# Side-chain changes in a minibinder against a Methanobrevibacter GT8 glycosyl transferase

The site on this GT8 family glycosyl transferase from Methanobrevibacter is a largely helical surface where aromatic and aliphatic side chains lie among lysines, an arginine and a few uncharged polar groups. The chemical problem is to cover an uneven, oily patch while accommodating its polar neighbours, here with a 94-residue minibinder. All structures and outcomes are computational predictions, with no experimental measurements behind them.

Target sequence: MFNVVLASNNEYSSFLCITLISLLENNKNDFNDINVFILSDGITNKNINKIKDVVNEYECSLHFIKTKNIEDLNFHIASLDRDNIISFTTYSRLFISSLLPKDIDKILYLDCDSLIVDSLKQLWDEDISDYYCAGVLDCCNTTIQEMLGYSKEDKYVNAGVLLINLKKWRENNVEEKFIEFIKDNQNRFYQHDQGVINVIFKDKIKIISPKYNLQRYFQYMPYFVSRKFCCIEHEYYSKEIMDDARKNPIFLHFCAADVFRPWKNPDHPYAELYQYYAKLSNSESAIVYSTKFNNKLKLFQLLSKNKFGNFILYLTPYFLVKKVVNKSAVKELELEFEKAKQHEL

Starting binder sequence: SDLQVDAYPEILAAYIEYLGKDSKDIADAARIIEALAEALREALGEDDEDFSFEKLSLDIEDGKVKYRFRINGVEVEISGEFDEDGNLVVEIEF

The predicted pose of the binder on its target:
């Protein structure tokens, strides 16, 4: 039984449809039974019916779970949601053990800003009996990881794809540990729910191939350039492993800046593929290309898609890239900390 | 975020400063800036049928160089000058 969990509010339901149809198209022949659980943060009946229409051509079970019930059980999280942007939808994956049926022991969590472009069968069959979950390393700047308290030997995973050992979560009262950590740190958020997962499960996350969560620059540029621009000095995937992921991706994660989002950037390397699944799911209205990319982003686009541009980027000494990138990254993290402080009661 | 693609011009500016770290006058700095712009023109134009590049100006005035060009419709200005310590300072603007 393949159990998939996605989370969405109403505004993101069209993106959910695009992700969901890409999942079903590429996995319909590898699984006898597919269960899809939607953690719903205020999805309207109209959009629920649209999601049902998307899955109607597939042999899968669709389940909607209202995340409003979590707020009734844990009202402290609602007090941390300053603008309702980092709201319950963002944190809903922390509460999967109480939200899902008790007889479900394993799930695959997927962010809905994505495309699944190949079979998840091998990921689903991964042995995680000794782990709380499996995930892909975040391409986070090493300076930011160190500011968050991680050493260069520590593993920091991106929460956009998580194979979750839900049996182990329940047996070890993991949800209570999440709640206690959030309460103890309510004025400081360490990259939201992703930070909570990485603190609580430190050393108990199985690291999997980056093809199951291909991120940011690694969709655009070769390994050494992408690693340089992410400013990764900590232990990370080898060139061999990442080259395979770039050639044979399974999950494309369109996180972060608008330039990395194929529904905003018509020059995104996966913009055409995203349009294909948007059309297949009758969700083309989700694609609204930005007219406001500044000239700095246009220069990046020009150089990132050209092998000689990539070569110029490759020749730029790392210490110069780090000097510039770290300055911007530290400023952004300090702004996030200031936002967290403003939520003091 | 550490995802700042718009930091790329600052990185390129720092690279030009590094290449010109031993420059002693503004004419040397101007030569380095123009050579980089020519390298970009050649590198980007080789495999791109829709590539365009147009030099707009190269001005040296009051110890400051400004090189302006247009590449695929995007106007770029690279400027350079020496600070009080004699270090080359470069900015790239659009």

The starting binder meets the target mainly through its first helix, with further contacts from its second helix, a strand and loops. Every mutation is in the binder, and each trial is compared with the running best.

## 1. I11T

I11T, in the first helix, is expected to hurt. The isoleucine rests against target F229, V321 and V324, whereas the threonine variant yields no reliable model of the complex. A hydroxyl is probably a poor match for these nonpolar neighbours, although no new contacts are available to confirm this. The starting design remains the running best.

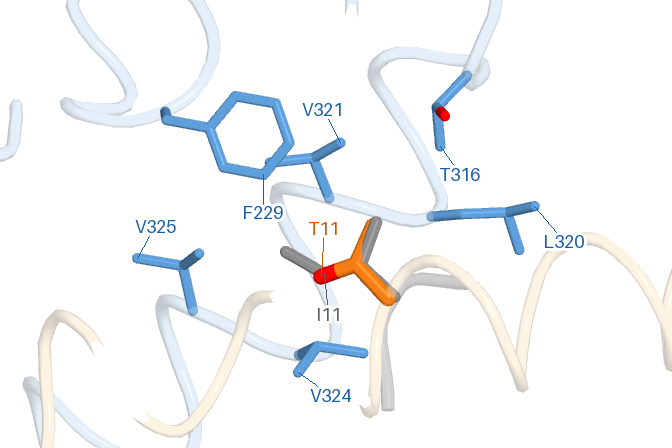
I11T near target F229, V321 and V324, with the old side chain in gray, the new one in orange and target residues in blue. Each close-up shows one of several predicted models, with close polar atoms joined by dashes; a bond that most other predictions lack is treated as absent in the text.

## 2. S1V

S1V leaves predicted affinity essentially unchanged. Neither serine nor valine keeps a consistent hold on the target from this N-terminal loop position, which plausibly explains the indifference. Elsewhere, binder Y15 gains contact with target L315, to no evident benefit. The mutation is not kept.

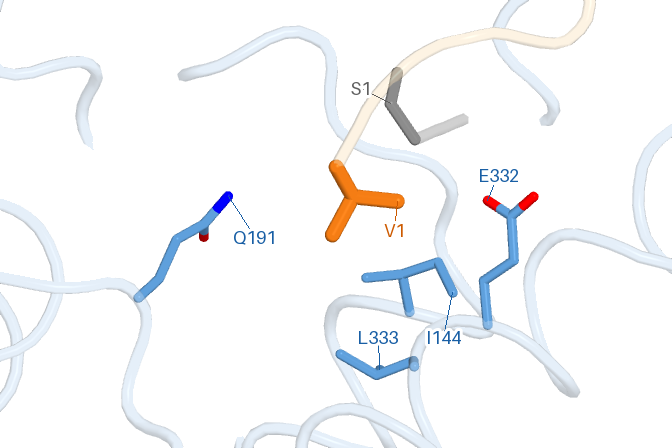
S1V with target I144, Q191, E332 and L333.

## 3. A43L

The calculation is neutral on A43L, in the second helix. Alanine only grazes target F308 and I312, while leucine lies against both. The binder's N-terminal region also gains contacts, including hydrogen bonds from S1 to target E332 and from Q4 to target R216. Added contact evidently need not improve a design, and A43 stays.

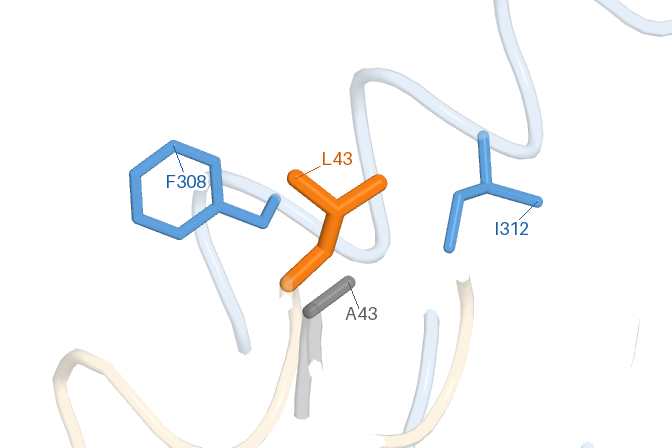
A43L beside target F308 and I312.

## 4. P9F

With P9F, in the first helix, the binder is predicted to bind much more tightly. Proline contacts only target K296, but phenylalanine also reaches L299, F300 and L303. The ring probably helps by covering this hydrophobic surface, and replacing proline restores a backbone NH that may steady the helix.

The binder also settles into a different position. Its D6 forms a salt bridge with target K296, Q4 meets Y217 and V5 meets K296, while V5 leaves target F260 and Y15 leaves L320. Some of the gain may come from this rearrangement. The P9F variant becomes the running best.

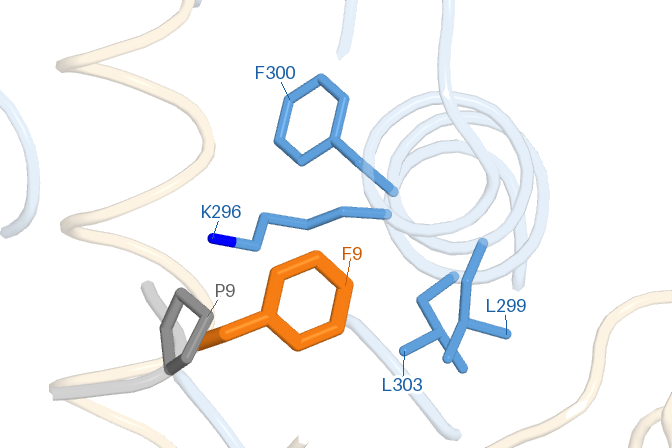
P9F among target K296, L299, F300 and L303.

## 5. I11V

The modelled interface improves with I11V. Valine keeps the isoleucine's contacts with target F229, V321 and V324 but gives up T316, and binder E10 loses contact with target V324. These losses do not explain the gain. One possibility is that a slightly smaller, still nonpolar side chain sits more comfortably in the repositioned interface. V11 is carried forward alongside F9.

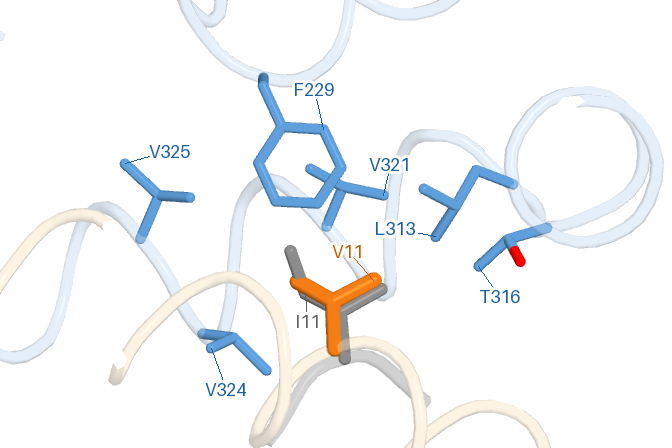
I11V with target F229, T316, V321 and V324.

## 6. V11T

Predicted affinity is lower with V11T. Threonine still touches target F229 and V321 but trades V324 for L313, and binder A39 and L40 both lose target F308. Because threonine and valine are nearly the same shape, the likely cause is the cost of placing a hydroxyl among hydrophobic groups. This agrees with trial 1, and V11 is retained.

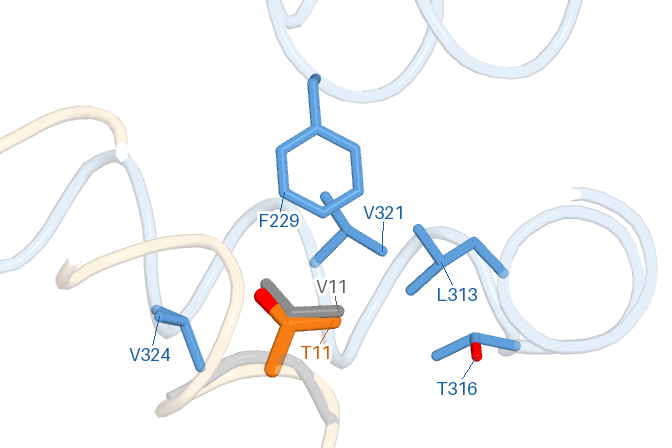
V11T with target F229, L313, V321 and V324.

## 7. Y8W

Y8W, in the first helix, is disfavored by the calculation. Tyrosine sits among target F229, F300, L303 and L313; tryptophan keeps all of these and adds M221. However, binder Q4 loses a hydrogen bond to target Y217. The larger ring may nudge the start of the helix out of place, outweighing the extra contact. The running best keeps Y8.

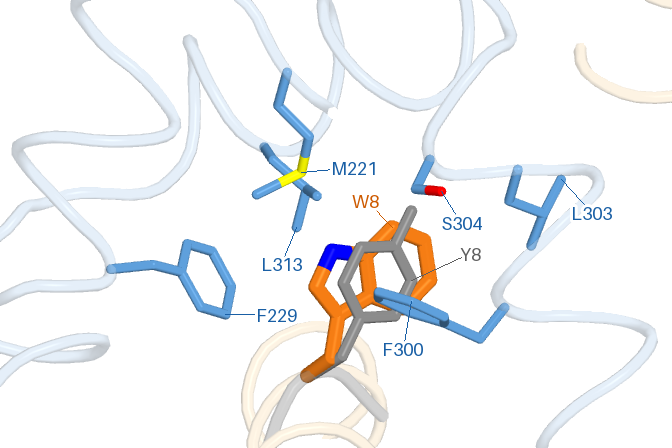
Y8W among target M221, F229, F300, L303 and L313.

## 8. F9D

The modelled interface deteriorates sharply with F9D. In the running best, phenylalanine lies against target K296, L299 and F300, but with aspartate the binder can no longer be placed with confidence. Although a carboxylate could in principle pair with the lysine, it removes the ring and brings charge to a mostly oily surface. Together with trial 4, this suggests that hydrophobic coverage matters here, beyond simply removing proline. F9 stays.

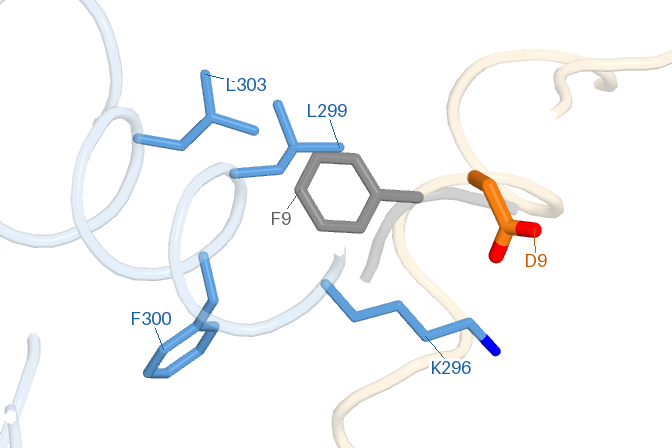
F9D near target K296, L299, F300 and L303.

## 9. A39G, A43S and D47E

Made together in the second helix, A39G, A43S and D47E are expected to help. Glycine gives up most of the contact that A39 makes with target F308. S43 preserves its predecessor's contact with F308 and adds a hydrogen bond to target N306. The longer E47 also hydrogen-bonds to N306, whereas D47 only brushes target K307. In the first helix, V5 gains target L297, F9 regains L303 and E10 regains V324.

Polar partners for the asparagine are a plausible source of the gain, but no mutation can be credited individually. All three enter the running best.

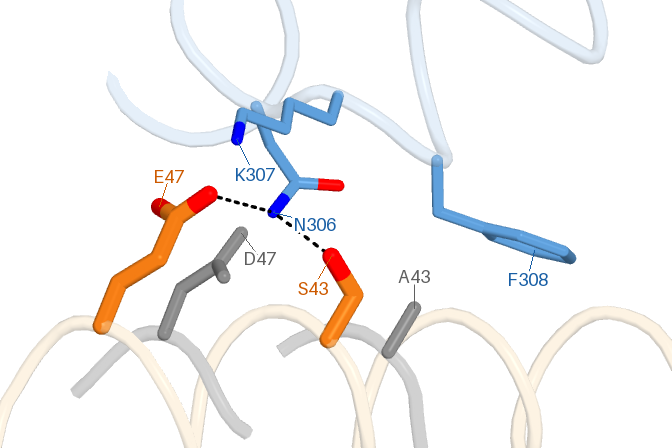
A43S and D47E beside target N306, K307 and F308.

## 10. V5Y

The V5Y variant is predicted to bind more weakly. Near the start of the first helix, valine contacts target V259, K296, L297 and F300. Tyrosine keeps these and reaches F293 as well, so the contacts alone do not account for the decline. The space may simply suit a compact side chain better than a bulky ring. V5 is kept.

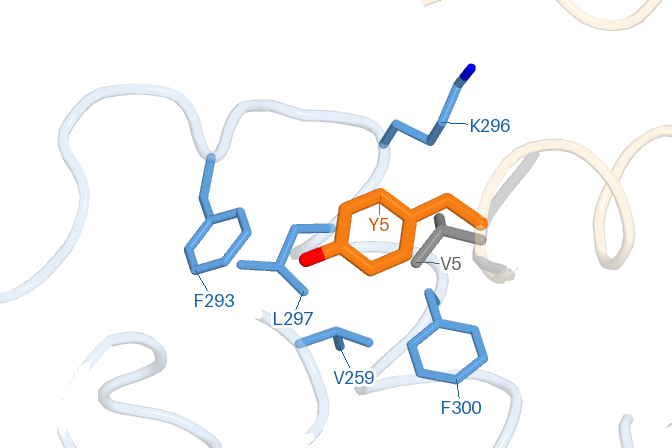
V5Y among target V259, F293, K296, L297 and F300.

## 11. Y8L

Y8L lowers predicted affinity. Leucine holds on to target F300 and L313 but loses the tyrosine's contacts with F229 and L303. A new contact between binder V11 and target T316 does not compensate. Since tryptophan is also disfavored, this position appears to select for size and shape, with leucine filling too little and tryptophan perhaps too much. Y8 remains.

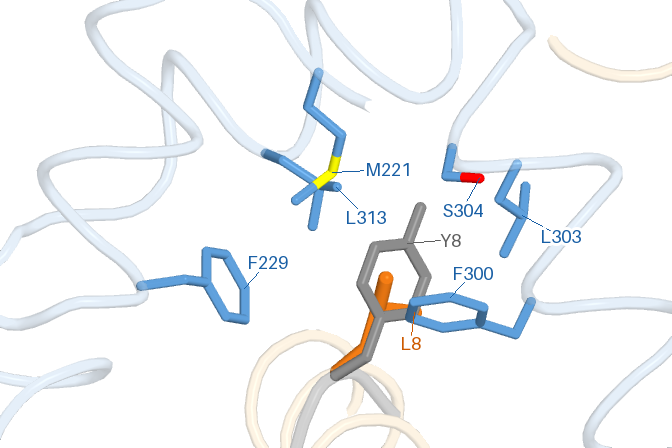
Y8L with target F229, F300, L303 and L313.

## 12. Q4L, S43A and I71F

The combination of Q4L, S43A and I71F is strongly disfavored by the calculation. In the first helix, Q4 hydrogen-bonds to target R216 and Y217, has a backbone hydrogen bond with Y217 and rests against F260. Leucine offers only nonpolar contact with Y217 and F260. Alanine at position 43 keeps target F308 but loses the hydrogen bond to N306. On the second strand, F71 contacts target L299 and L302, just as isoleucine does.

The lost hydrogen bonds are the most apparent explanation, although the three effects cannot be separated. None of the mutations is adopted.

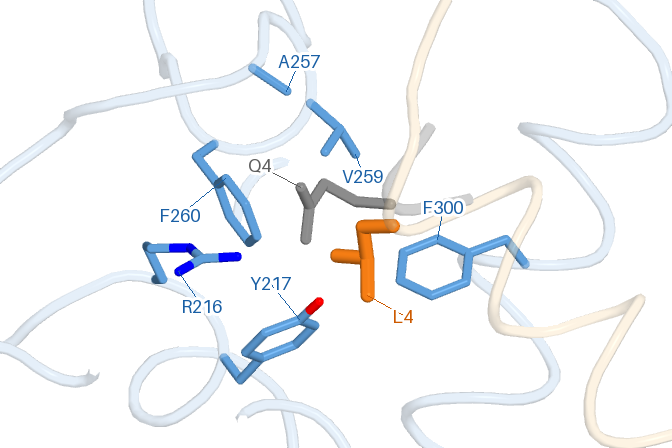
Q4L with target R216, Y217 and F260.

## 13. Y15Q, G39L and N72L

When Y15Q, G39L and N72L are combined, the modelled interface deteriorates. In the first helix, Y15 spans target I312, L315, T316 and P317. Glutamine hydrogen-bonds to the I312 backbone and to T316, and lies against T316, but loses L315 and P317. The leucines turn marginal contacts into fuller ones, L39 with target F308 and L72, in a loop, with target L302. Binder L36 meanwhile loses target I312.

The new contacts may not repay the loss of the ring's broad coverage, though either leucine could also be at fault. The running best is unchanged.

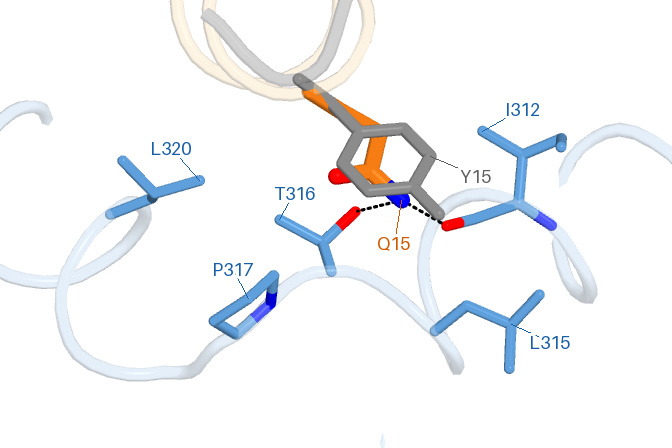
Y15Q beside target I312, L315, T316 and P317.

## 14. L12P

L12P is expected to hurt severely. Leucine contacts target L313, and the proline variant gives no dependable binding geometry. Proline cannot donate a backbone hydrogen bond, so it probably distorts the first helix between the interface residues V11 and Y15, besides removing the leucine's contact. L12 is retained.

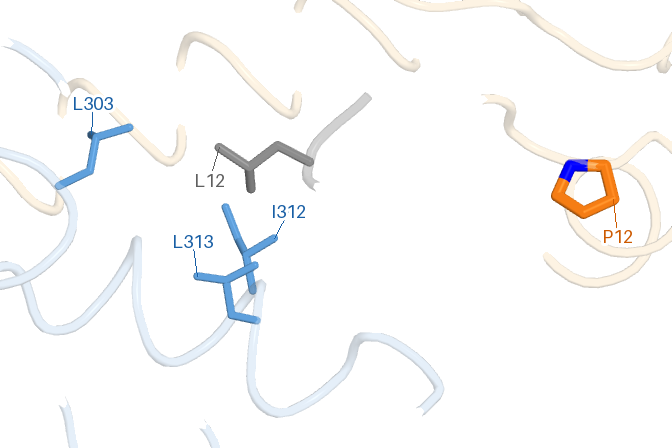
L12P, overlaid on the earlier design's pose, with target L303, I312 and L313.

## The resulting design

The overall best is the design from trial 9, carrying P9F, I11V, A39G, A43S and D47E. It is predicted to bind much more tightly than the starting design, and its interface is modelled with confidence.

Final binder sequence: SDLQVDAYFEVLAAYIEYLGKDSKDIADAARIIEALAEGLRESLGEEDEDFSFEKLSLDIEDGKVKYRFRINGVEVEISGEFDEDGNLVVEIEF

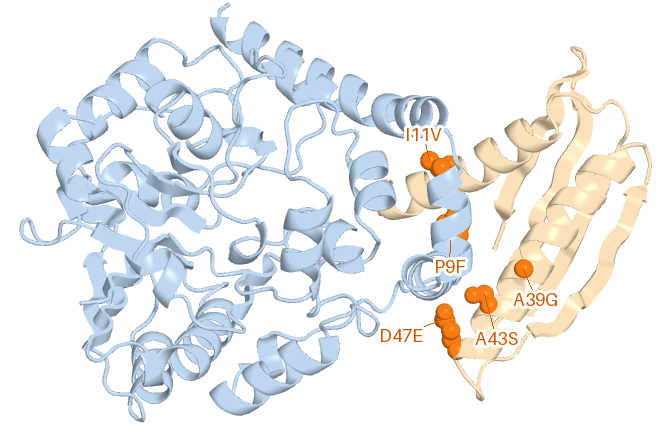
The final complex, with the target in pale blue, the binder in pale orange and side chains that differ from the start as orange spheres.

## What this target wants from a binder

The predictions favor an unbroken first helix with a closely fitted hydrophobic face. On the binder, that means a compact V5 near target V259 and L297, Y8 among target F229, F300, L303 and L313, F9 over target L299 and F300, and a small nonpolar V11 against target F229, V321 and V324. Binder L12, Y15 and Y18 extend this face, while L36, L40, L44, I71, V76 and F94 supply contacts that are largely untested individually.

Around this core, the favored design matches polar groups: binder Q4 with target R216 and Y217, D6 with target K296, and S43 and E47 with target N306. Support for these pairings comes from modelled contacts and combined mutations, so their separate value is uncertain.

The calculations argue against proline at binder positions 9 and 12, charge such as aspartate at 9, a hydroxyl at 11, a bulky ring at 5, and replacing Y8 with either leucine or tryptophan. Across these trials, fit and chemical match are better guides to predicted affinity than added contact alone.